Scientist: The target is a DUF4286 family protein from a Chloroflexota bacterium: MADYILLIQMDIPTELENDFNRLYESEHIPNLLQVDGVHSCTRYRLESSSDDGMARYAAIYEVDAPGIHQTDKWQRQADIECDWMTKIRPNTYNRTFTSFRKI

The starting nanobody, numbered sequentially rather than by an antibody scheme, is: QVQLQESGGGLVAAGGSLRLSCAASGNIRRLDIYGWYRQAPGKERELVASIIGGAFTYYADSVKGRFTISRDNAKNTVYLAMASLKPEDTAVYYCAAKRSVPGVTGNLKVEEMAYWGQGTQVTVSS

Folding the sequences together gives this model.
């Protein structure tokens, strides 16, 4: 059972939104699920927030460690040459990374 | 408070090049949306180029292929490289920015921008 979640939030320009959502699911998540200690990823679109700077898209990974996104293995999987990496990731903005420990 | 400071303007002969800089300072958290605008005497302020996130760019047709917008996130600075300058490029150039919001487009209207620099004059002599 994973003891942490990793919440990754970001925005994307409207012109790229359809490709962003498609490639996140078809390329990015499958690559990251190969990292030992990454158990699942579920994506969400912002419904409401009291913070007007909140990004529209969230990905929640269930993980074994709070710093898993800073490991070499994660970085190699995130950086795999693919359409996500070349066409989408450079155009993302308002990116945040937040870890929570299960209590 | 966000402060935007332009630099790099001046007088240049037609066919020449200039590089404008826009340094952002103050409370720049989530300040990810930038544009260069220009205003010639007697004309309305118009979008020249925009950059969202650091790589997504948009250019007005009149400058496409001649101007390049870029951003150095580490220096909180946005640049406009202008090449093959023409007398009709003569204007005051303004840097503008706004904080991240979902779903922006590259063709950022003047009224969408929240923070403005004081402008830098570019004069292209024939």
């Amino acid at each position: 059972m994973a003891d942490y979640i990793l919440l990754i939030q970001m925005d994307i320009p409207t012109e790229l939104e359809n490709d962003f959502n498609r490639l996140y699911e078809s390329e990015h998540i499958p690559n990251l699920l190969q990292v030992d200690g990454v158990h699942s990823c579920t994506r969400y679109r912002l419904e409401s927030s009291s913070d007007d700077g909140m990004a529209r898209y969230a990905a929640i990974y269930e993980v074994d460690a709070p710093g898993i996104h800073q490991t070499d293995k994660w970085q190699r999987q995130a950086d795999i040459e693919c359409d996500w990496m070349t066409k989408i990731r450079p155009n993302t903005y308002n990116r945040t990374f937040t870890s929570f420990r299960k209590i | 408070q966000v402060q935007l400071q332009e630099s790099g303007g001046g007088l240049v002969a037609a066919g020449g090049s200039l590089r404008l800089s826009c340094a952002a300072s103050g409370n720049i958290r989530r300040l990810d949306i930038y544009g260069w605008y220009r205003q010639a005497p007697g004309k309305e302020r118009e979008l020249v180029a925009s950059i969202i996130g650091g790589a997504f760019t948009y250019y007005a047709d009149s400058v496409k292929g001649r101007f390049t917008i870029s951003r150095d996130n580490a220096k909180n600075t946005v640049y406009l490289a202008m090449a093959s300058l023409k007398p009709e490029d003569t204007a005051v150039y303004y840097c503008a920015a706004k904080r991240s919001v979902p779903g922006v487009t590259g063709n950022l209207k003047v009224e969408e921008m929240a923070y403005w620099g004081q402008g830098t004059q570019v004069t292209v002599s024939s």

Colleague: All the structures here, and all verdicts on whether binding rises, falls or holds, are computed rather than measured.

Scientist: What happens with D32N in CDR1 and S100A in CDR3?

Colleague: The pair is predicted to be harmless but no help, so the starting design remains the incumbent. D32 only grazes the target's Y93 and N94, while the neutral N32 rests against Y93. A100 lies against both target residues just as serine does, suggesting that the serine hydroxyl contributes little.

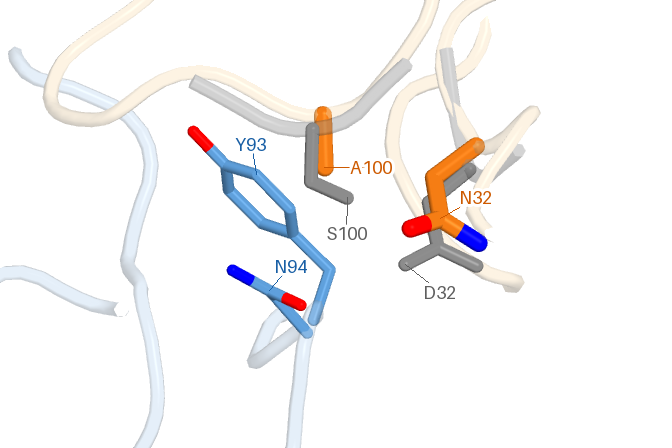
S100A and D32N beside the target's Y93 and N94, with old side chains in gray, new ones in orange and target residues in blue. Dashes in these pictures mark polar contacts in a single prediction; a bond that most other predictions lack is treated as absent in the text.

Scientist: What about V101T and T105S, both in CDR3?

Colleague: That is a predicted gain, and the variant becomes the incumbent. T101 keeps valine's backbone hydrogen bond to the target's Y93. Residue 105 stops leaning on the target's T14 and, as serine, hydrogen-bonds to its E15, whose carboxylate suits a hydroxyl partner. Meanwhile, the binder's G103 and V104 each give up a backbone hydrogen bond to T14, though V104 keeps its link to T14's backbone. The new bond may outweigh those losses, but neither substitution can be credited alone.

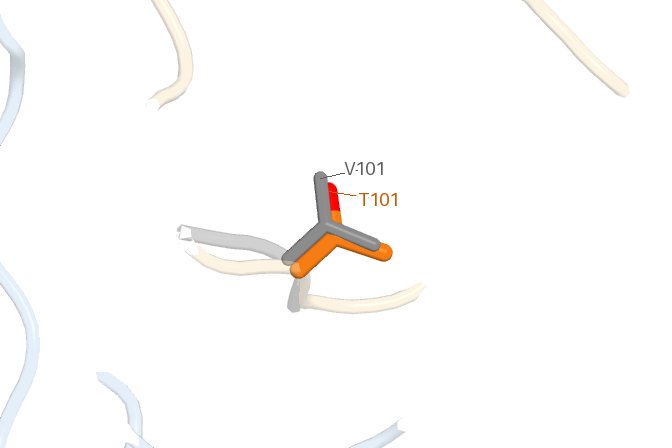
Close-up of V101T, with no target residue near enough to be drawn.

Scientist: Suppose the binder takes G53R in CDR2 with P102L in CDR3.

Colleague: It is predicted to bind far worse, with no reliable placement on the target. In the incumbent, G53 just brushes the target's Y93, and P102 sits against its R56. Arginine adds bulk and charge where there was no side chain, and leucine removes proline's restraint on the loop. Either could be responsible.

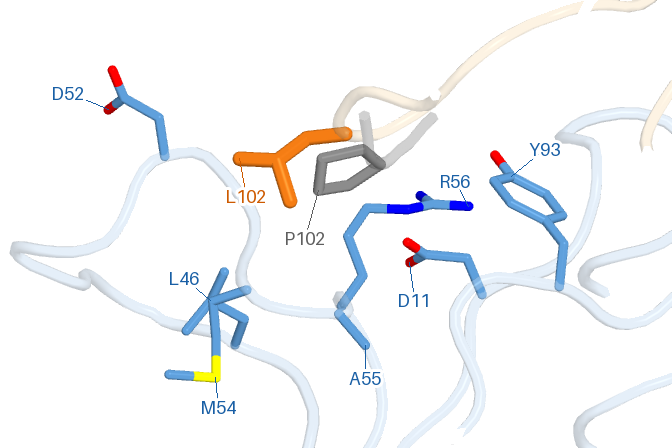
P102L among target residues including D11, M54, R56 and Y93.

Scientist: And R30Y in CDR1 with Y58D in CDR2?

Colleague: A large predicted loss, and the binding mode becomes uncertain. The binder's R30 lies against the target's G53 and hydrogen-bonds to its backbone, which tyrosine may be unable to reproduce. Y58 only skims the target's E15, but aspartate there could bring two negative charges together.

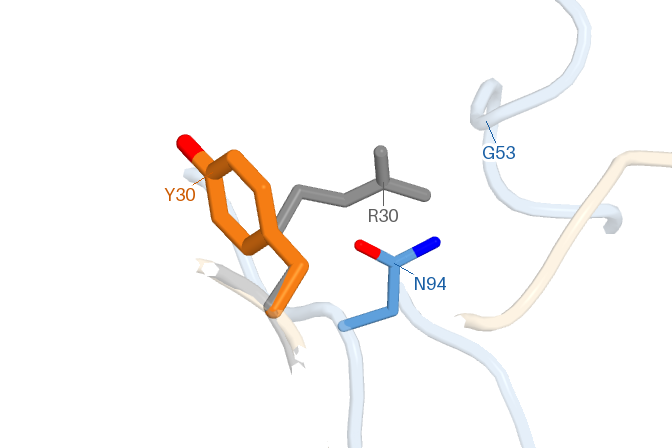
R30Y near the target's G53 and N94, with the variant overlaid on the earlier design's pose.

Scientist: How does Y58W fare alongside T101P?

Colleague: This variant is predicted to bind worse. W58 has no lasting contact with the target, where tyrosine has a faint one with E15. P101 preserves the backbone hydrogen bond to the target's Y93. Proline might strain CDR3, but the contacts don't really explain the decline.

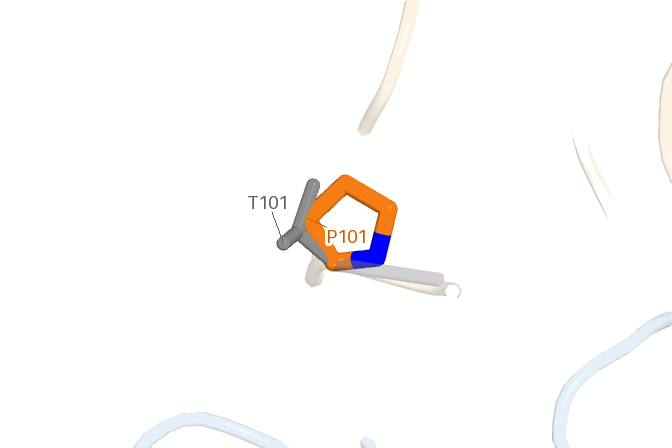
Close-up of T101P, with no target residue within drawing range.

Scientist: What does D32E do by itself?

Colleague: It is expected to enhance affinity, and it joins V101T and T105S in the new incumbent. By this stage D32 makes no consistent contact with the target, whereas E32 hydrogen-bonds to the backbone of the target's N94. The charge is unchanged, so the benefit probably comes from reach: an extra methylene lets the carboxylate meet its partner.

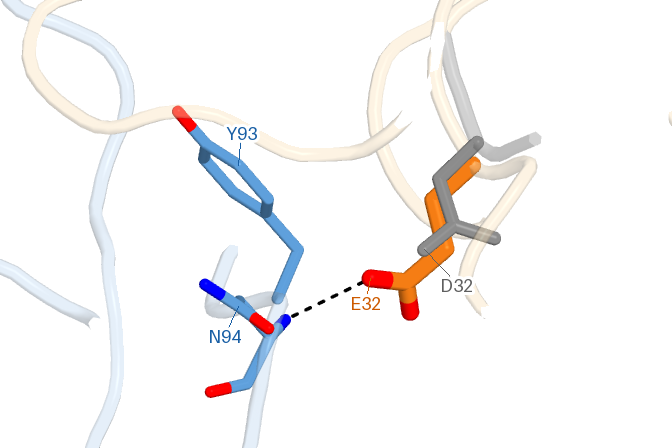
D32E beside the target's Y93 and N94.

Scientist: What if E32D is combined with T101G?

Colleague: That is expected to reduce affinity sharply. D32 gives up the bond to the target's N94 backbone and only brushes Y93 and N94. G101 loses the backbone hydrogen bond to Y93, keeping just faint contact with it and the target's D11. Elsewhere, the binder's F56 loses its backbone bond to the target's N91. Undoing D32E presumably costs something, and glycine may also leave CDR3 too flexible.

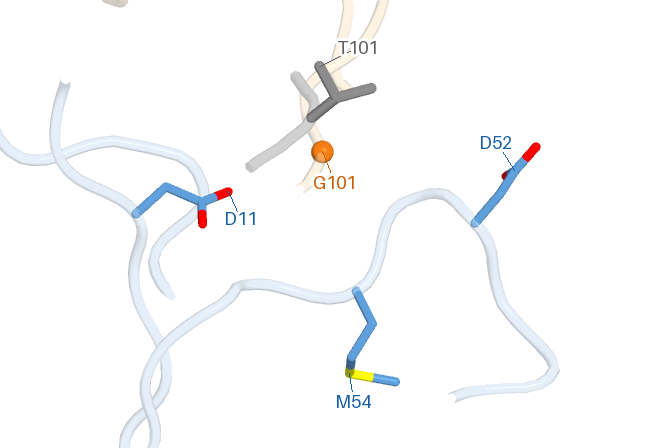
T101G with the target's D11, D52 and M54.

Scientist: How about I52H in CDR2 and V104L in CDR3?

Colleague: Together they are predicted to be very harmful, leaving no dependable pose. The incumbent's I52 nestles against the target's P13 and Y93, whose rings suit a hydrophobic side chain, so the more polar histidine may fit poorly. V104 bonds to the target's T14 backbone to backbone, which leucine could do in principle. That makes I52H the likelier culprit, though it isn't isolated.

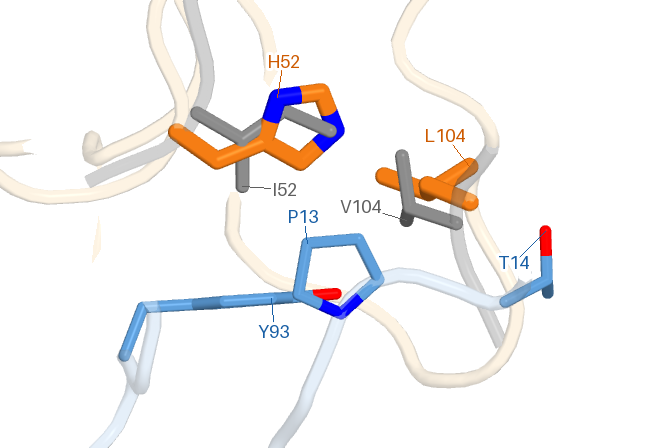
V104L and I52H around the target's P13, T14 and Y93.

Scientist: What is the effect of S105Y alone?

Colleague: The variant is predicted to bind much worse, and its position on the target is unresolved. S105 hydrogen-bonds to the target's E15. Tyrosine also has a hydroxyl, but carries it at the far end of a large ring, probably too bulky and too long to take serine's place.

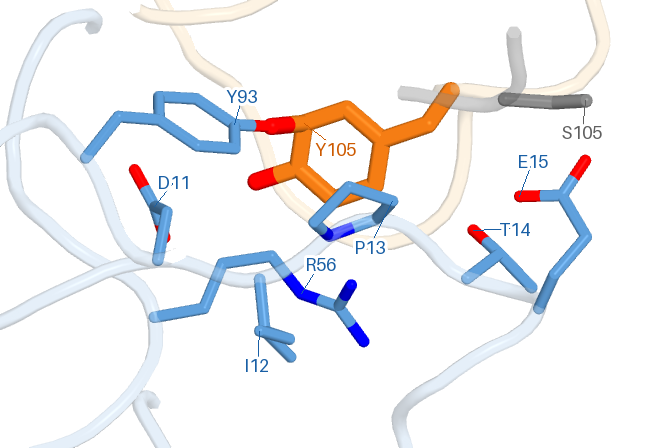
S105Y amid target residues including P13, T14, E15 and Y93.

Scientist: And G103L with G106N, both in CDR3?

Colleague: The result is a steep predicted loss, without a trustworthy model of the complex. G103 lightly touches the target's T14, R56 and Y93, and G106 makes a backbone hydrogen bond to its E15. Glycine allows close approach and backbone angles that most residues resist, so replacing either might distort the loop.

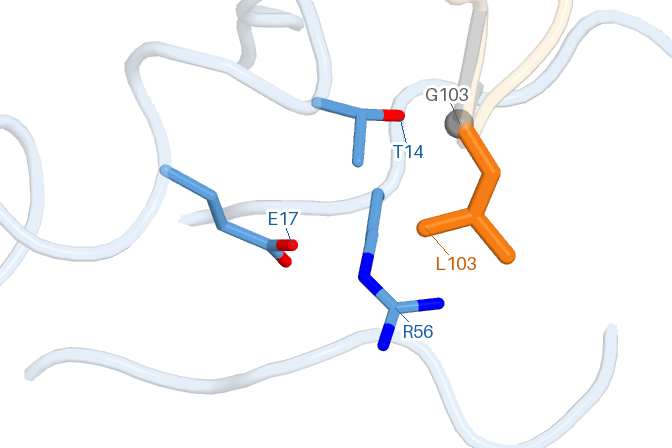
G103L near the target's T14, E17 and R56.

Scientist: What comes of F56T in CDR2 plus S100G in CDR3?

Colleague: They are expected to reduce affinity greatly, and no convincing pose emerges. The incumbent's F56 lies across the target's P13, E15, L16 and N91, with a backbone hydrogen bond to N91. Threonine is probably too small to cover that partly hydrophobic patch. Glycine at 100 also removes a side chain that rests on the target's Y93 and N94, so the blame may be shared.

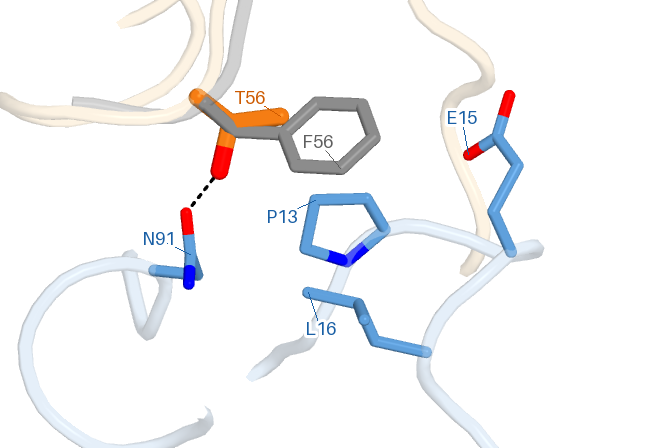
F56T with the target's P13, E15, L16 and N91.

Scientist: What about the binder's G53T on its own?

Colleague: It brings a large predicted loss. Threonine actually presses against the target's Y93, which glycine hardly reaches, so more contact is no guarantee of improvement. The CDR2 turn may need glycine's backbone freedom, or have too little room for a side chain.

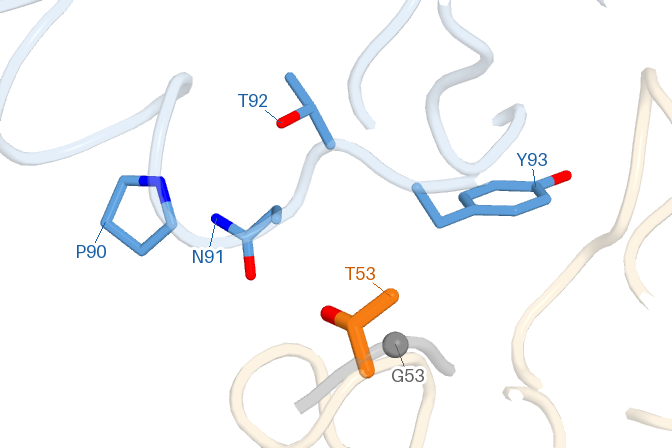
G53T beside the target's P90, N91, T92 and Y93.

Scientist: And E32Y together with G53M in the binder?

Colleague: That combination is predicted to bind far worse. Y32 forfeits the hydrogen bond to the target's N94 backbone and finds no stable contact in return. M53 settles against the target's Y93, but the binder's A55 comes away from the target's P90, and S100 from N94. A side chain at 53 may wedge the surfaces apart, although E32Y could contribute too.

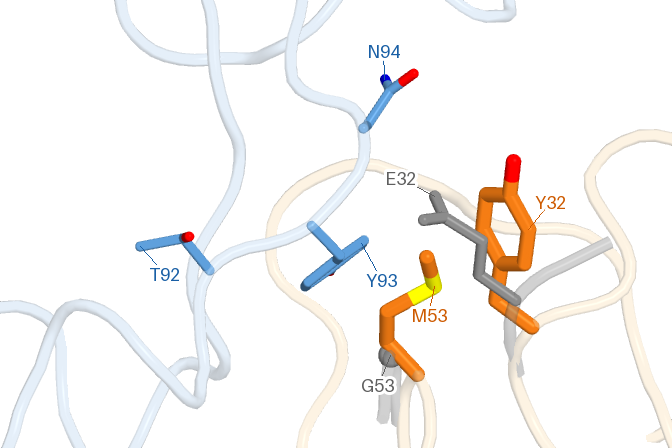
G53M and E32Y near the target's T92, Y93 and N94.

Scientist: How does the binder respond to A55S in CDR2 with V104H?

Colleague: The pair is predicted to be harmful. Where alanine simply rests on the target's P90, S55 hydrogen-bonds to the P90 backbone and to N91. H104 retains the bond between its backbone and that of the target's T14. These contacts don't account for the loss, though new hydrogen bonds need not repay the cost of taking polar groups out of water.

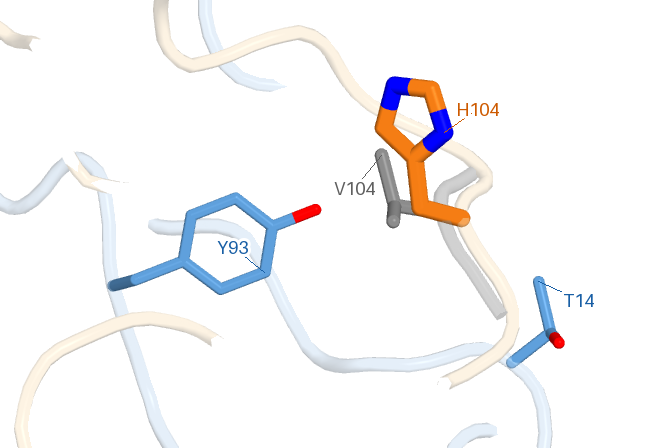
V104H with the target's T14 and Y93.

Scientist: What about P102H with G106N?

Colleague: Here the predicted loss is large, although the contacts look intact. H102 stays against the target's R56 and adds a hydrogen bond to its M54 backbone. N106 keeps the backbone bond to the target's E15, and the binder's E32 gains contact with Y93. The cost may lie in loop shape, since both proline and glycine influence it strongly.

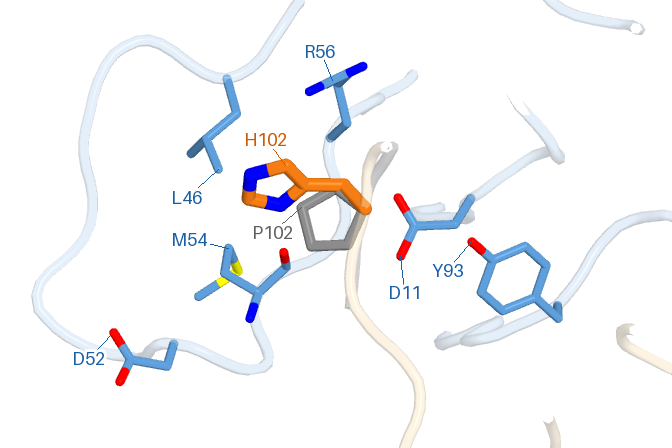
P102H among target residues including D52, M54, R56 and Y93.

Scientist: What does S105L do?

Colleague: It is expected to reduce affinity substantially. Leucine leans on the target's T14 but cannot replace serine's hydrogen bond to E15. Taken with tyrosine and the original threonine, this suggests that the position favors a small side chain with a hydroxyl placed to meet E15.

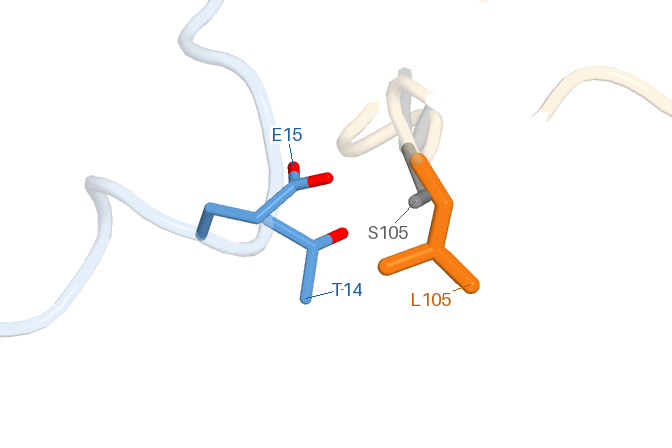
S105L beside the target's T14 and E15.

Scientist: And A55N with S100N in the binder?

Colleague: This variant is predicted to bind better and becomes the incumbent. N55 rests on the target's P90 as alanine does. N100 keeps serine's contacts with the target's Y93 and N94 and adds a hydrogen bond to N94, plausibly because its amide reaches farther than a hydroxyl. That bond is an appealing explanation, but A55N may share the credit.

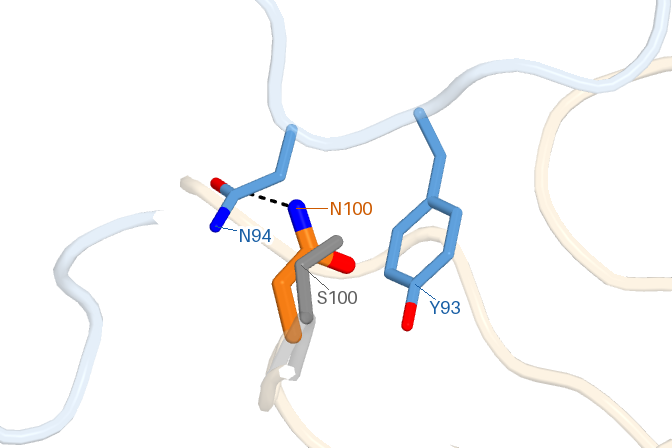
S100N with the target's Y93 and N94.

Scientist: Which design comes out best overall?

Colleague: That one, carrying D32E, A55N, S100N, V101T and T105S. It is predicted to bind far better than the starting nanobody, with a confidently modelled interface. Its sequence is: QVQLQESGGGLVAAGGSLRLSCAASGNIRRLEIYGWYRQAPGKERELVASIIGGNFTYYADSVKGRFTISRDNAKNTVYLAMASLKPEDTAVYYCAAKRNTPGVSGNLKVEEMAYWGQGTQVTVSS

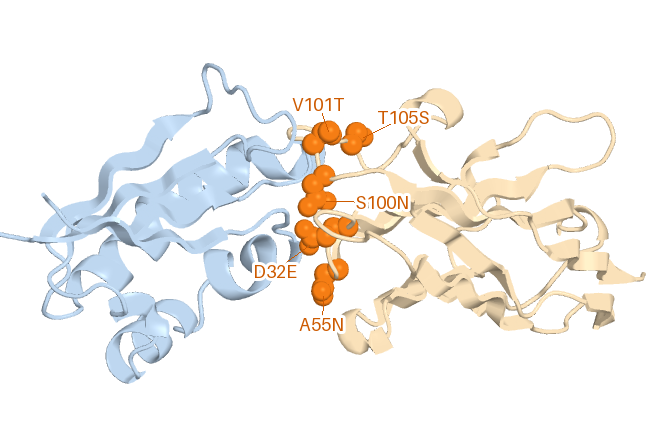
The whole final complex, with the target in pale blue, the binder in pale orange and side chains that differ from the start as orange spheres.

Scientist: So what does this target want from a binder?

Colleague: The predictions favor hydrophobic cover around the target's P13, flanked by well-placed polar groups. The binder's I52 lies on P13 and Y93, and its aromatic F56 spans P13, E15, L16 and N91, with N55 nearby on P90. For the target's N94, they favor glutamate at 32, long enough to reach the backbone, and probably asparagine at 100. For its E15, they favor a small serine at 105. Arginine at 30 also looks worth keeping, as it forms a salt bridge with the target's D51 in the final model.

CDR3 supplies backbone hydrogen bonds from T101, V104 and G106 to the target's Y93, T14 and E15 respectively, while P102 rests on R56. The predictions argue most directly against replacing the binder's G53 or putting bulk at 105. Less certainly, because those substitutions come in pairs, they argue against shrinking F56, making 52 polar, putting glycine or proline at 101, or replacing P102, G103 or G106. Added contacts seem to pay only when the loops can accommodate them.